The target is a DUF1573 domain-containing protein from Bacteroidota.

Target sequence: MKQFFAACALMLGIVSMSVAQEVVTGPSISLDKDVHDYGTIQQGANGACEFTVTNSGTEPLIISRCKGSCGCTVPQCEKSPIAPGNTSAITVKYDTKRIGPINKSVTITSNASNEPTKVIRIKGKVEASDLGNSGGIPVKQPAAGAPTTGKQ

Starting minibinder sequence: GLSKEEIVKLMKLLGAEQLSFFIEPFEELNEKDMIEGIDETVNYFGNKKYARYLLYFLDDVEYMTDSPKVKRVIKRNKRRVRRLLQ

Predicted starting complex, target first:
């Protein structure tokens, strides 16, 4: 009985040492999701969505840049340092005047030790709407020289 | 990263509606390969049916680049694509 008890204590000691070496230090970025799916939405629908950032580390998380993969995808990120354990929102707005598939990304650059460059994505599909074009103007983005919704 | 040839091959396989997947791979190309890739993409997809997706693609590449030379190539190709709609 005494020899069996001593063997169990040694096994527990080895496990404790292994766990202690997994401590995460520094800023750490964690997101509630990597992808937002709009599903199928109508042209002109609200293109806003939100990602929740958590600093899962031990030091302040500083996001230095948020950039969309196009002018059609506009992120807004917290400029102030995010304290350990705190959250912040990243709002992403897609230009729903664009008809067709949504396949865009936002690159988040930070001082995070785990992922200093983090990519999040939006997906979905914008369907054409004829209801707003009773003036007979099936047009593209205004930058292409014509309105997309038949007004302006 | 992917080569210009690999990117263009994948674009052709996936079709014009999926061109938005290739903006980030294009960002990794050097200036010469980016210009060649743009020209090849517009040449292959250059018809009235795909013009909308080509214009989205060209706008997106223009957004990501700081190269005046690439921007000039994009403007040329936007004119070519817009002529398909006339």
């Amino acid at each position: 009985m005494k020899q069996f008890f001593a063997a169990c204590a040694l096994m527990l000691g080895i496990v404790s040492m292994s766990v202690a070496q997994e401590v995460v230090t520094g800023p750490s970025i964690s997101l509630d999701k990597d992808v937002h799916d709009y599903g199928t939405i109508q042209q002109g629908a609200n293109g806003a969505c939100e990602f929740t950032v958590t600093n899962s580390g031990t030091e302040p998380l500083i996001i230095s840049r948020c950039k969309g993969s196009c002018g059609c995808t506009v992120p807004q990120c917290e400029k102030s340092p995010i304290a350990p354990g705190n959250t912040s929102a990243i709002t992403v707005k897609y230009d729903t005047k664009r008809i067709g598939p949504i396949n865009k990304s936002v690159t988040i650059t930070s001082n995070a030790s785990n992922e200093p460059t983090k990519v999040i994505r939006i997906k979905g599909k914008v369907e054409a709407s004829d209801l707003g074009n009773s003036g007979g103007i099936p047009v593209k983005q205004p930058a292409a020289g014509a309105p997309t919704t038949g007004k302006q | 990263g992917l080569s210009k040839e690999e990117i263009v091959k994948l674009m052709k396989l996936l079709g014009a509606e999926q061109l938005s997947f290739f903006i980030e791979p294009f960002e990794e190309l050097n200036e010469k390969d980016m210009i060649e890739g743009i020209d090849e993409t517009v040449n292959y997809f250059g018809n009235k049916k795909y013009a909308r997706y080509l214009l989205y693609f060209l706008d997106d590449v223009e957004y990501m680049t700081d190269s005046p030379k690439v921007k000039r190539v994009i403007k040329r190709n936007k004119r070519r694509v817009r002529r398909l709609l006339q």

All structures and outcomes here are computed predictions, and none comes from an assay.

The first mutant carries Leu19Val, in the binder's second helix, where the leucine makes no steady contact with the target. Introducing this edit raises predicted affinity over the starting design. Valine makes no steady contact either, but the binder shifts and its Phe21 gains contact with target Pro101, so the benefit is probably indirect. This mutant becomes the incumbent, the design on which further edits are made.

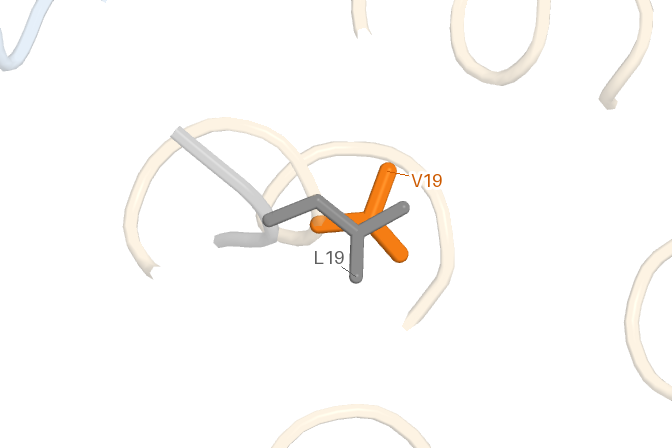
Binder edit Leu19Val, with the old side chain gray and the new one orange; target residues, otherwise blue, are too distant to appear. Throughout, dashed lines are the polar contacts of just the one model drawn; a bond that most other predictions lack is treated as absent in the text.

Tyr53Arg and Tyr63Val come together in the fifth helix. Binder Tyr53 grazes target Ile99 and Gly100, while Tyr63 lies against target Lys67, Ser69, Cys70 and Gly71. Incorporating both is predicted to reduce affinity sharply. No reliable binding pose emerges, and the loss cannot be assigned to either edit alone.

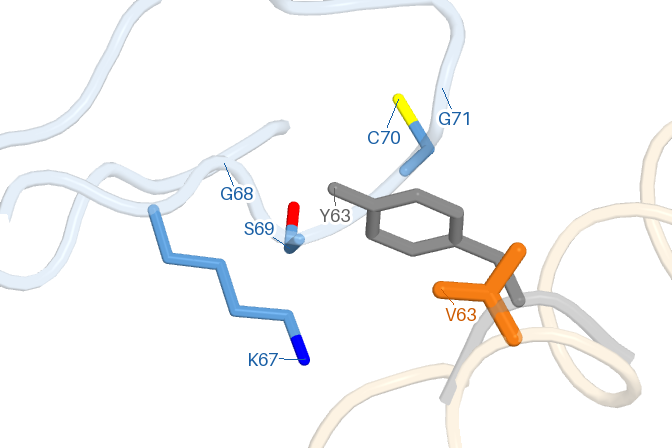
Tyr63Val, overlaid on the incumbent's pose, beside target residues Lys67 through Gly71.

Tyr63Leu alone replaces the ring that covers those same target residues. The mutant is expected to bind far less avidly than the incumbent. It cannot be placed on the target with confidence, which suggests that hydrophobicity is insufficient here: the small residues of this target loop may need a broad, flat partner.

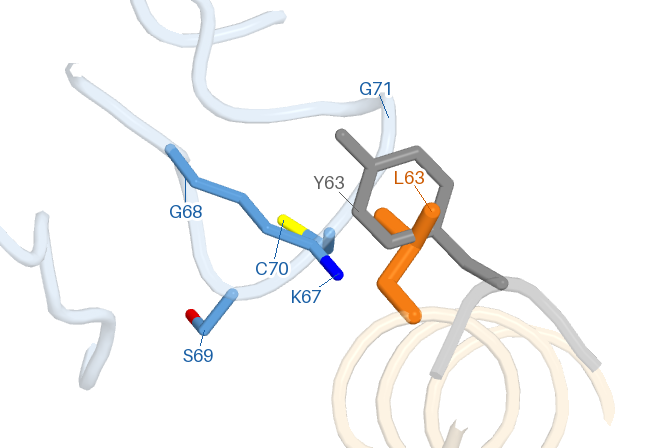
Tyr63Leu beside target Lys67, Gly68, Ser69, Cys70 and Gly71.

Phe21Thr, in the second helix, replaces a ring resting on target Pro101, Ile102 and Asn103. Introducing it raises predicted affinity. Threonine retains the Asn103 contact, the pose shifts, and binder Met64 leaves target Ser69. A small polar side chain may fit this target strand more comfortably than a bulky ring. The edit joins Leu19Val in the incumbent.

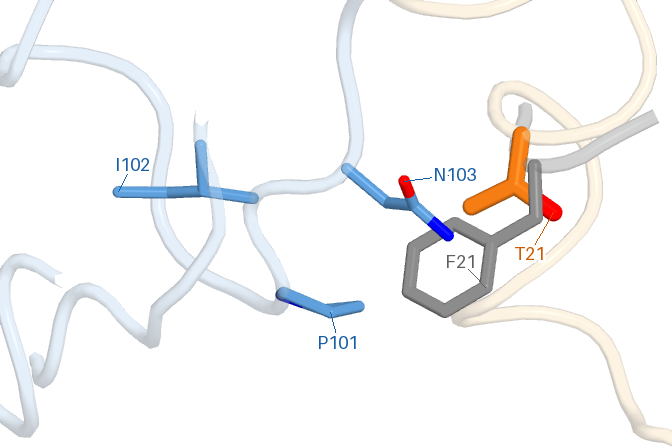
Phe21Thr with target Pro101, Ile102 and Asn103.

Met64Asn changes a fifth-helix residue that now has no consistent target partner. Incorporating it leaves computed affinity about the same. Asparagine forms hydrogen bonds to target Lys67 and the backbone of Ser69, but these may only repay the cost of shedding water. The incumbent keeps methionine.

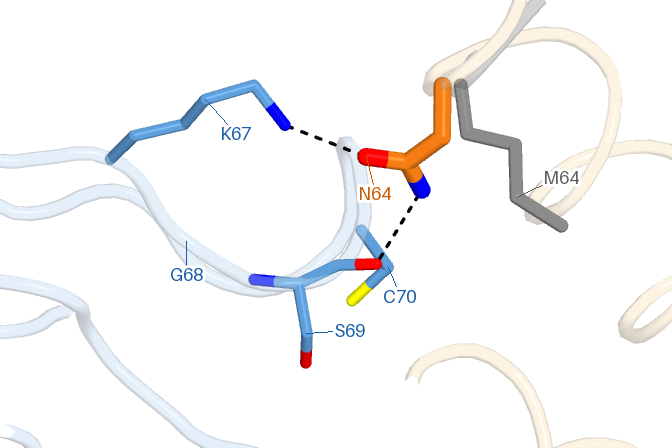
Met64Asn near target residues Lys67 through Cys70.

Tyr56Ile, also in the fifth helix, replaces a residue that lies against target Arg98 and hydrogen-bonds to the backbone of Ile99. The mutant is predicted to bind much less avidly than the incumbent. Its pose is uncertain, plausibly because isoleucine offers neither an aromatic face for the arginine nor a hydroxyl for the backbone.

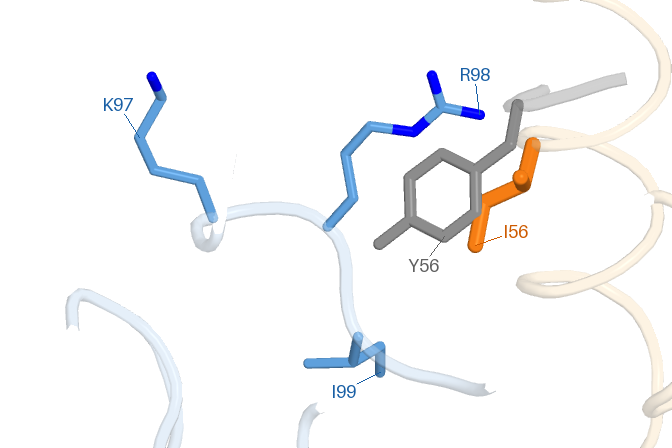
Tyr56Ile with target Lys97, Arg98 and Ile99.

Glu24Asp shortens a third-helix side chain that touches target Ser69, hydrogen-bonds to Ser105 and forms a salt bridge with Arg121. Introducing it roughly preserves modelled affinity. Aspartate keeps only the salt bridge, suggesting that the charge pair matters more than the serine contacts. The edit is not carried forward.

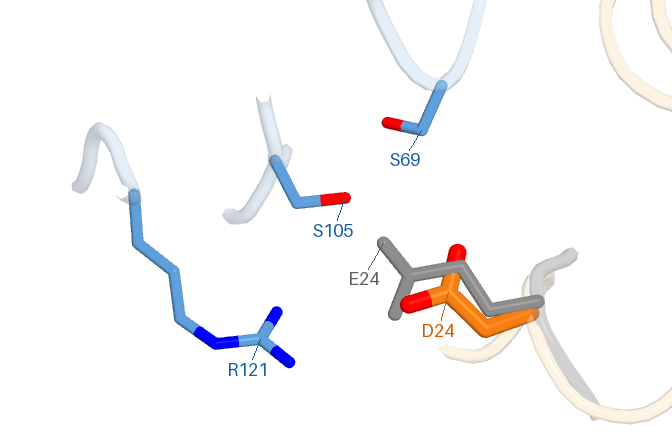
Glu24Asp with target Ser69, Ser105 and Arg121.

Arg52Glu reverses the charge of a fifth-helix residue that leans on target Ile99. Incorporating it scarcely alters predicted affinity. Glutamate only brushes Ile99, while binder Tyr53 settles against that residue and may compensate. Charge seems to matter little opposite this nonpolar partner, and the incumbent keeps arginine.

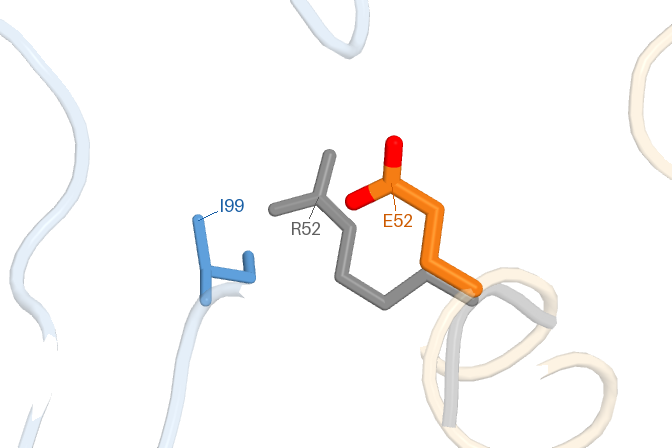
Arg52Glu beside target Ile99.

Tyr56Gln puts an amide in place of the ring that engages target Arg98 and the Ile99 backbone. The mutant is expected to bind far less avidly than the incumbent. Yet glutamine preserves both interactions, and binder Met64 regains target Ser69, so the contacts alone do not explain the loss. One inference is that a rigid aromatic face supports the arginine's charged group as a flexible amide cannot.

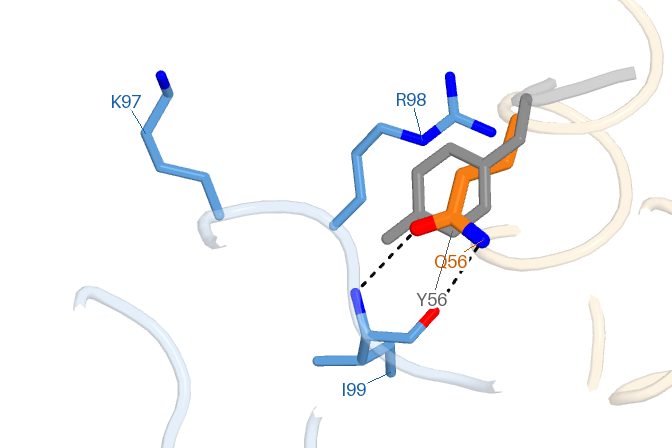
Tyr56Gln with target Lys97, Arg98 and Ile99.

Gln18Asp alters a second-helix residue resting on target Pro101. Introducing it keeps predicted affinity about level. The shorter aspartate makes only glancing contact with the proline, implying that this packing contributes little. Glutamine stays in the incumbent.

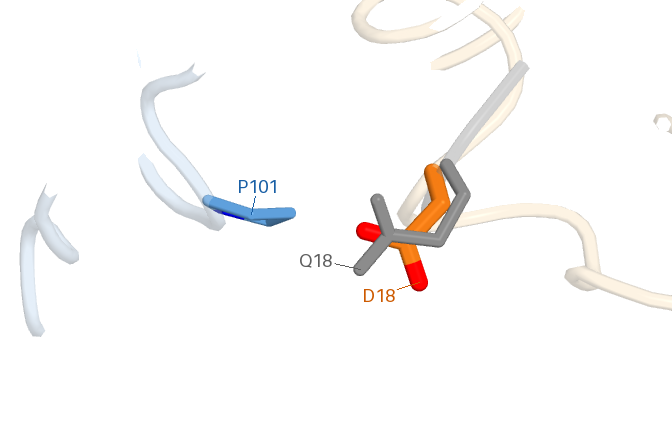
Gln18Asp beside target Pro101.

Glu24Ser replaces the acidic side chain that meets target Ser69, Ser105 and Arg121. Incorporating it is predicted to reduce affinity. Serine just reaches Ser105 and forms no salt bridge. Since aspartate is tolerated here, the missing negative charge is the likely cause.

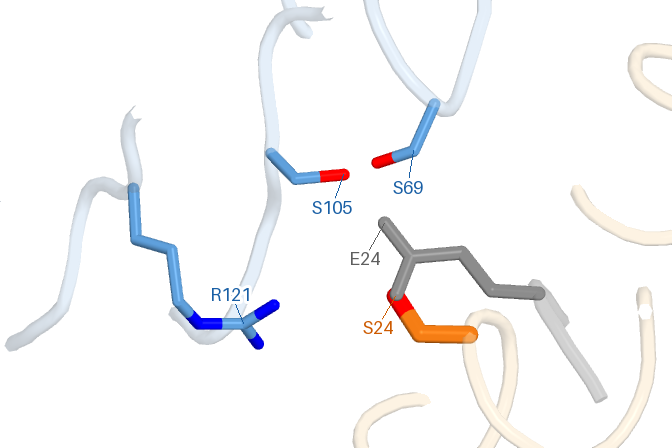
Glu24Ser with target Ser69, Ser105 and Arg121.

Tyr56Glu places an acid where tyrosine contacts target Arg98 and the Ile99 backbone. The mutant is computed to bind much less avidly than the incumbent. No dependable pose is found, so a charge complementary to the arginine appears unable to replace the ring.

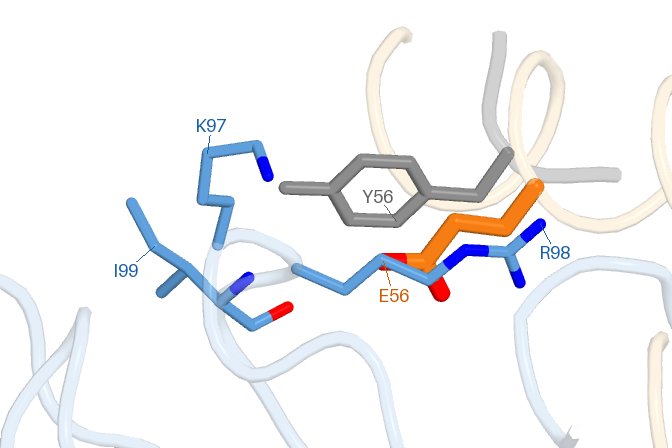
Tyr56Glu with target Lys97, Arg98 and Ile99.

Tyr56Asp and Tyr63Met together replace the ring at target Arg98 and Ile99 and the ring at target Lys67, Ser69, Cys70 and Gly71. Introducing the pair greatly lowers predicted affinity. The binder's placement becomes uncertain. Although the two effects cannot be separated, the result agrees with the single edits at both positions.

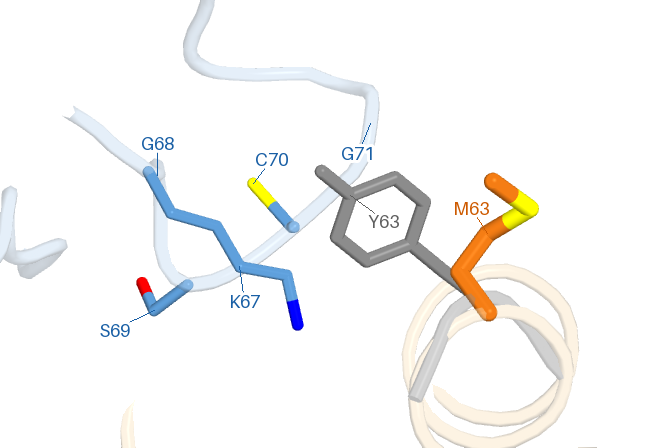
Tyr63Met, overlaid on the incumbent's pose, beside target residues Lys67 through Gly71.

Tyr63Arg puts a long, positive side chain where tyrosine covers target Lys67 and the adjoining loop. Incorporating it is expected to reduce affinity steeply. There is no trustworthy pose to inspect. Arginine's flat tip may be a poor substitute for a ring, and repulsion from target Lys67 could add to the cost.

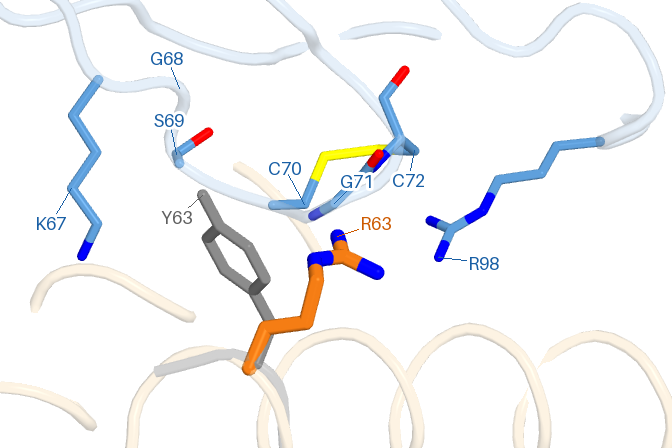
Tyr63Arg, overlaid on the incumbent's pose, with target Lys67 through Cys72 and Arg98.

Gln18Leu and Tyr56Asp change, respectively, the binder's contact with target Pro101 and its contacts with target Arg98 and Ile99. The mutant is predicted to bind far less avidly than the incumbent. Leucine still rests on the proline, while aspartate touches Arg98 and forms a salt bridge with it but loses the hydrogen bond to Ile99. The other edits at position 56 make the missing tyrosine the likelier cause, though this pair does not isolate it.

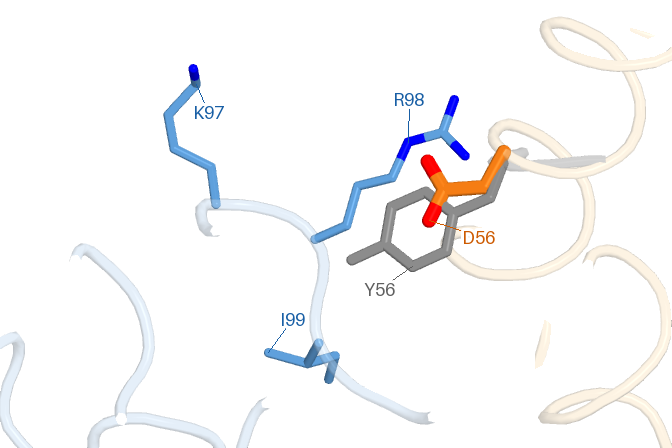
Tyr56Asp with target Lys97, Arg98 and Ile99.

Ser20Asn and Gly46Asn come together. Binder Ser20, in the second helix, makes a backbone hydrogen bond with target Lys104, whereas binder Gly46 sits in a loop without lasting target contact. Introducing both raises predicted affinity. Asn20 keeps the backbone bond and adds a hydrogen bond to the same lysine, while Asn46 finds no steady partner. The added bond is a plausible explanation, but an indirect contribution from the loop cannot be excluded. Both edits enter the incumbent.

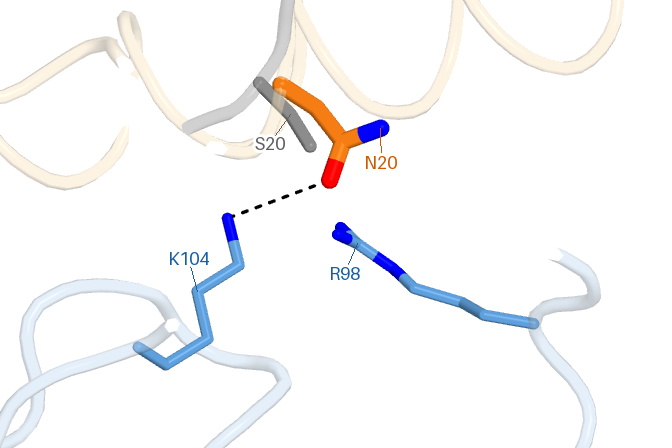
Ser20Asn with target Arg98 and Lys104.

Met64Asn is now made on this incumbent, in which methionine still has no steady target contact. Incorporating it is predicted to reduce affinity sharply. The complex no longer has a reliable pose, although the same edit is neutral before Ser20Asn and Gly46Asn are added. The contacts do not explain the difference, and tolerance in one background need not carry over to another.

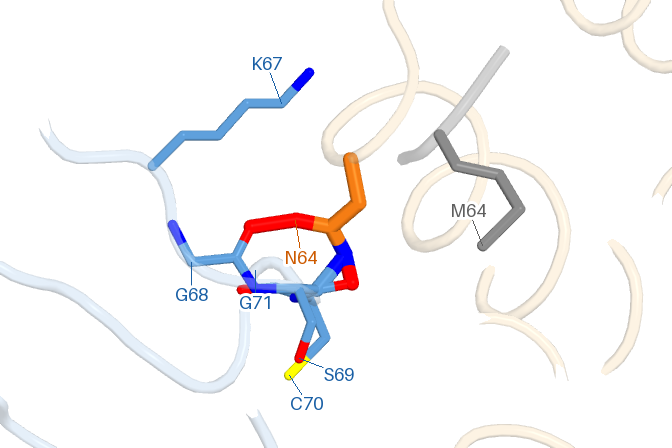
Met64Asn near target residues Lys67 through Gly71.

The best design overall combines Leu19Val, Ser20Asn, Phe21Thr and Gly46Asn. It is predicted to bind far better than the starting design, and its interface is modelled with confidence.

Final sequence: GLSKEEIVKLMKLLGAEQVNTFIEPFEELNEKDMIEGIDETVNYFNNKKYARYLLYFLDDVEYMTDSPKVKRVIKRNKRRVRRLLQ

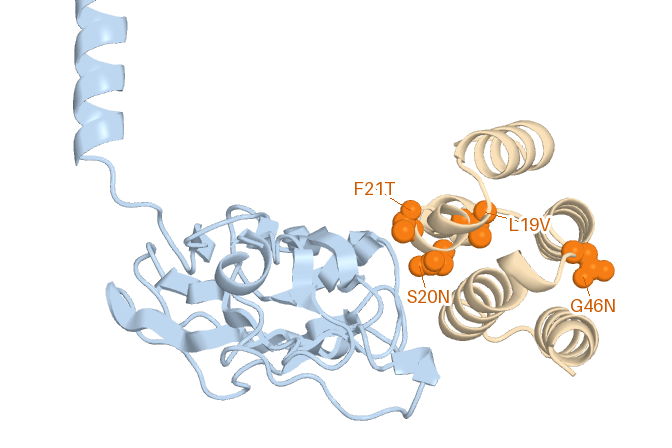
The final complex, with the target pale blue, the binder pale orange and side chains that differ from the start as orange spheres.

Against this target, the predictions favor two tyrosines on the binder's fifth helix: Tyr56 against target Arg98 and the Ile99 backbone, and Tyr63 across target Lys67, Ser69, Cys70 and Gly71. Every mutant lacking either fares far worse, whether the replacement is aliphatic, polar or charged. Between them, binder Asp60 touches target Cys70 and forms salt bridges with target Arg98 and Lys104, although no edit tests its importance. Binder position 24 favors an acid, either glutamate or aspartate, opposite target Arg121.

On the second helix, the predictions prefer valine to leucine at position 19 and threonine to phenylalanine at position 21, beside target Pro101 and Asn103. Asparagine at position 20, bonded to target Lys104, is favored in company with binder Asn46. Binder positions 18 and 52 tolerate an acid without gaining from it. The changes to avoid are replacing Tyr56 or Tyr63, removing the charge at position 24, and adding Met64Asn to a binder that already carries Asn20 and Asn46.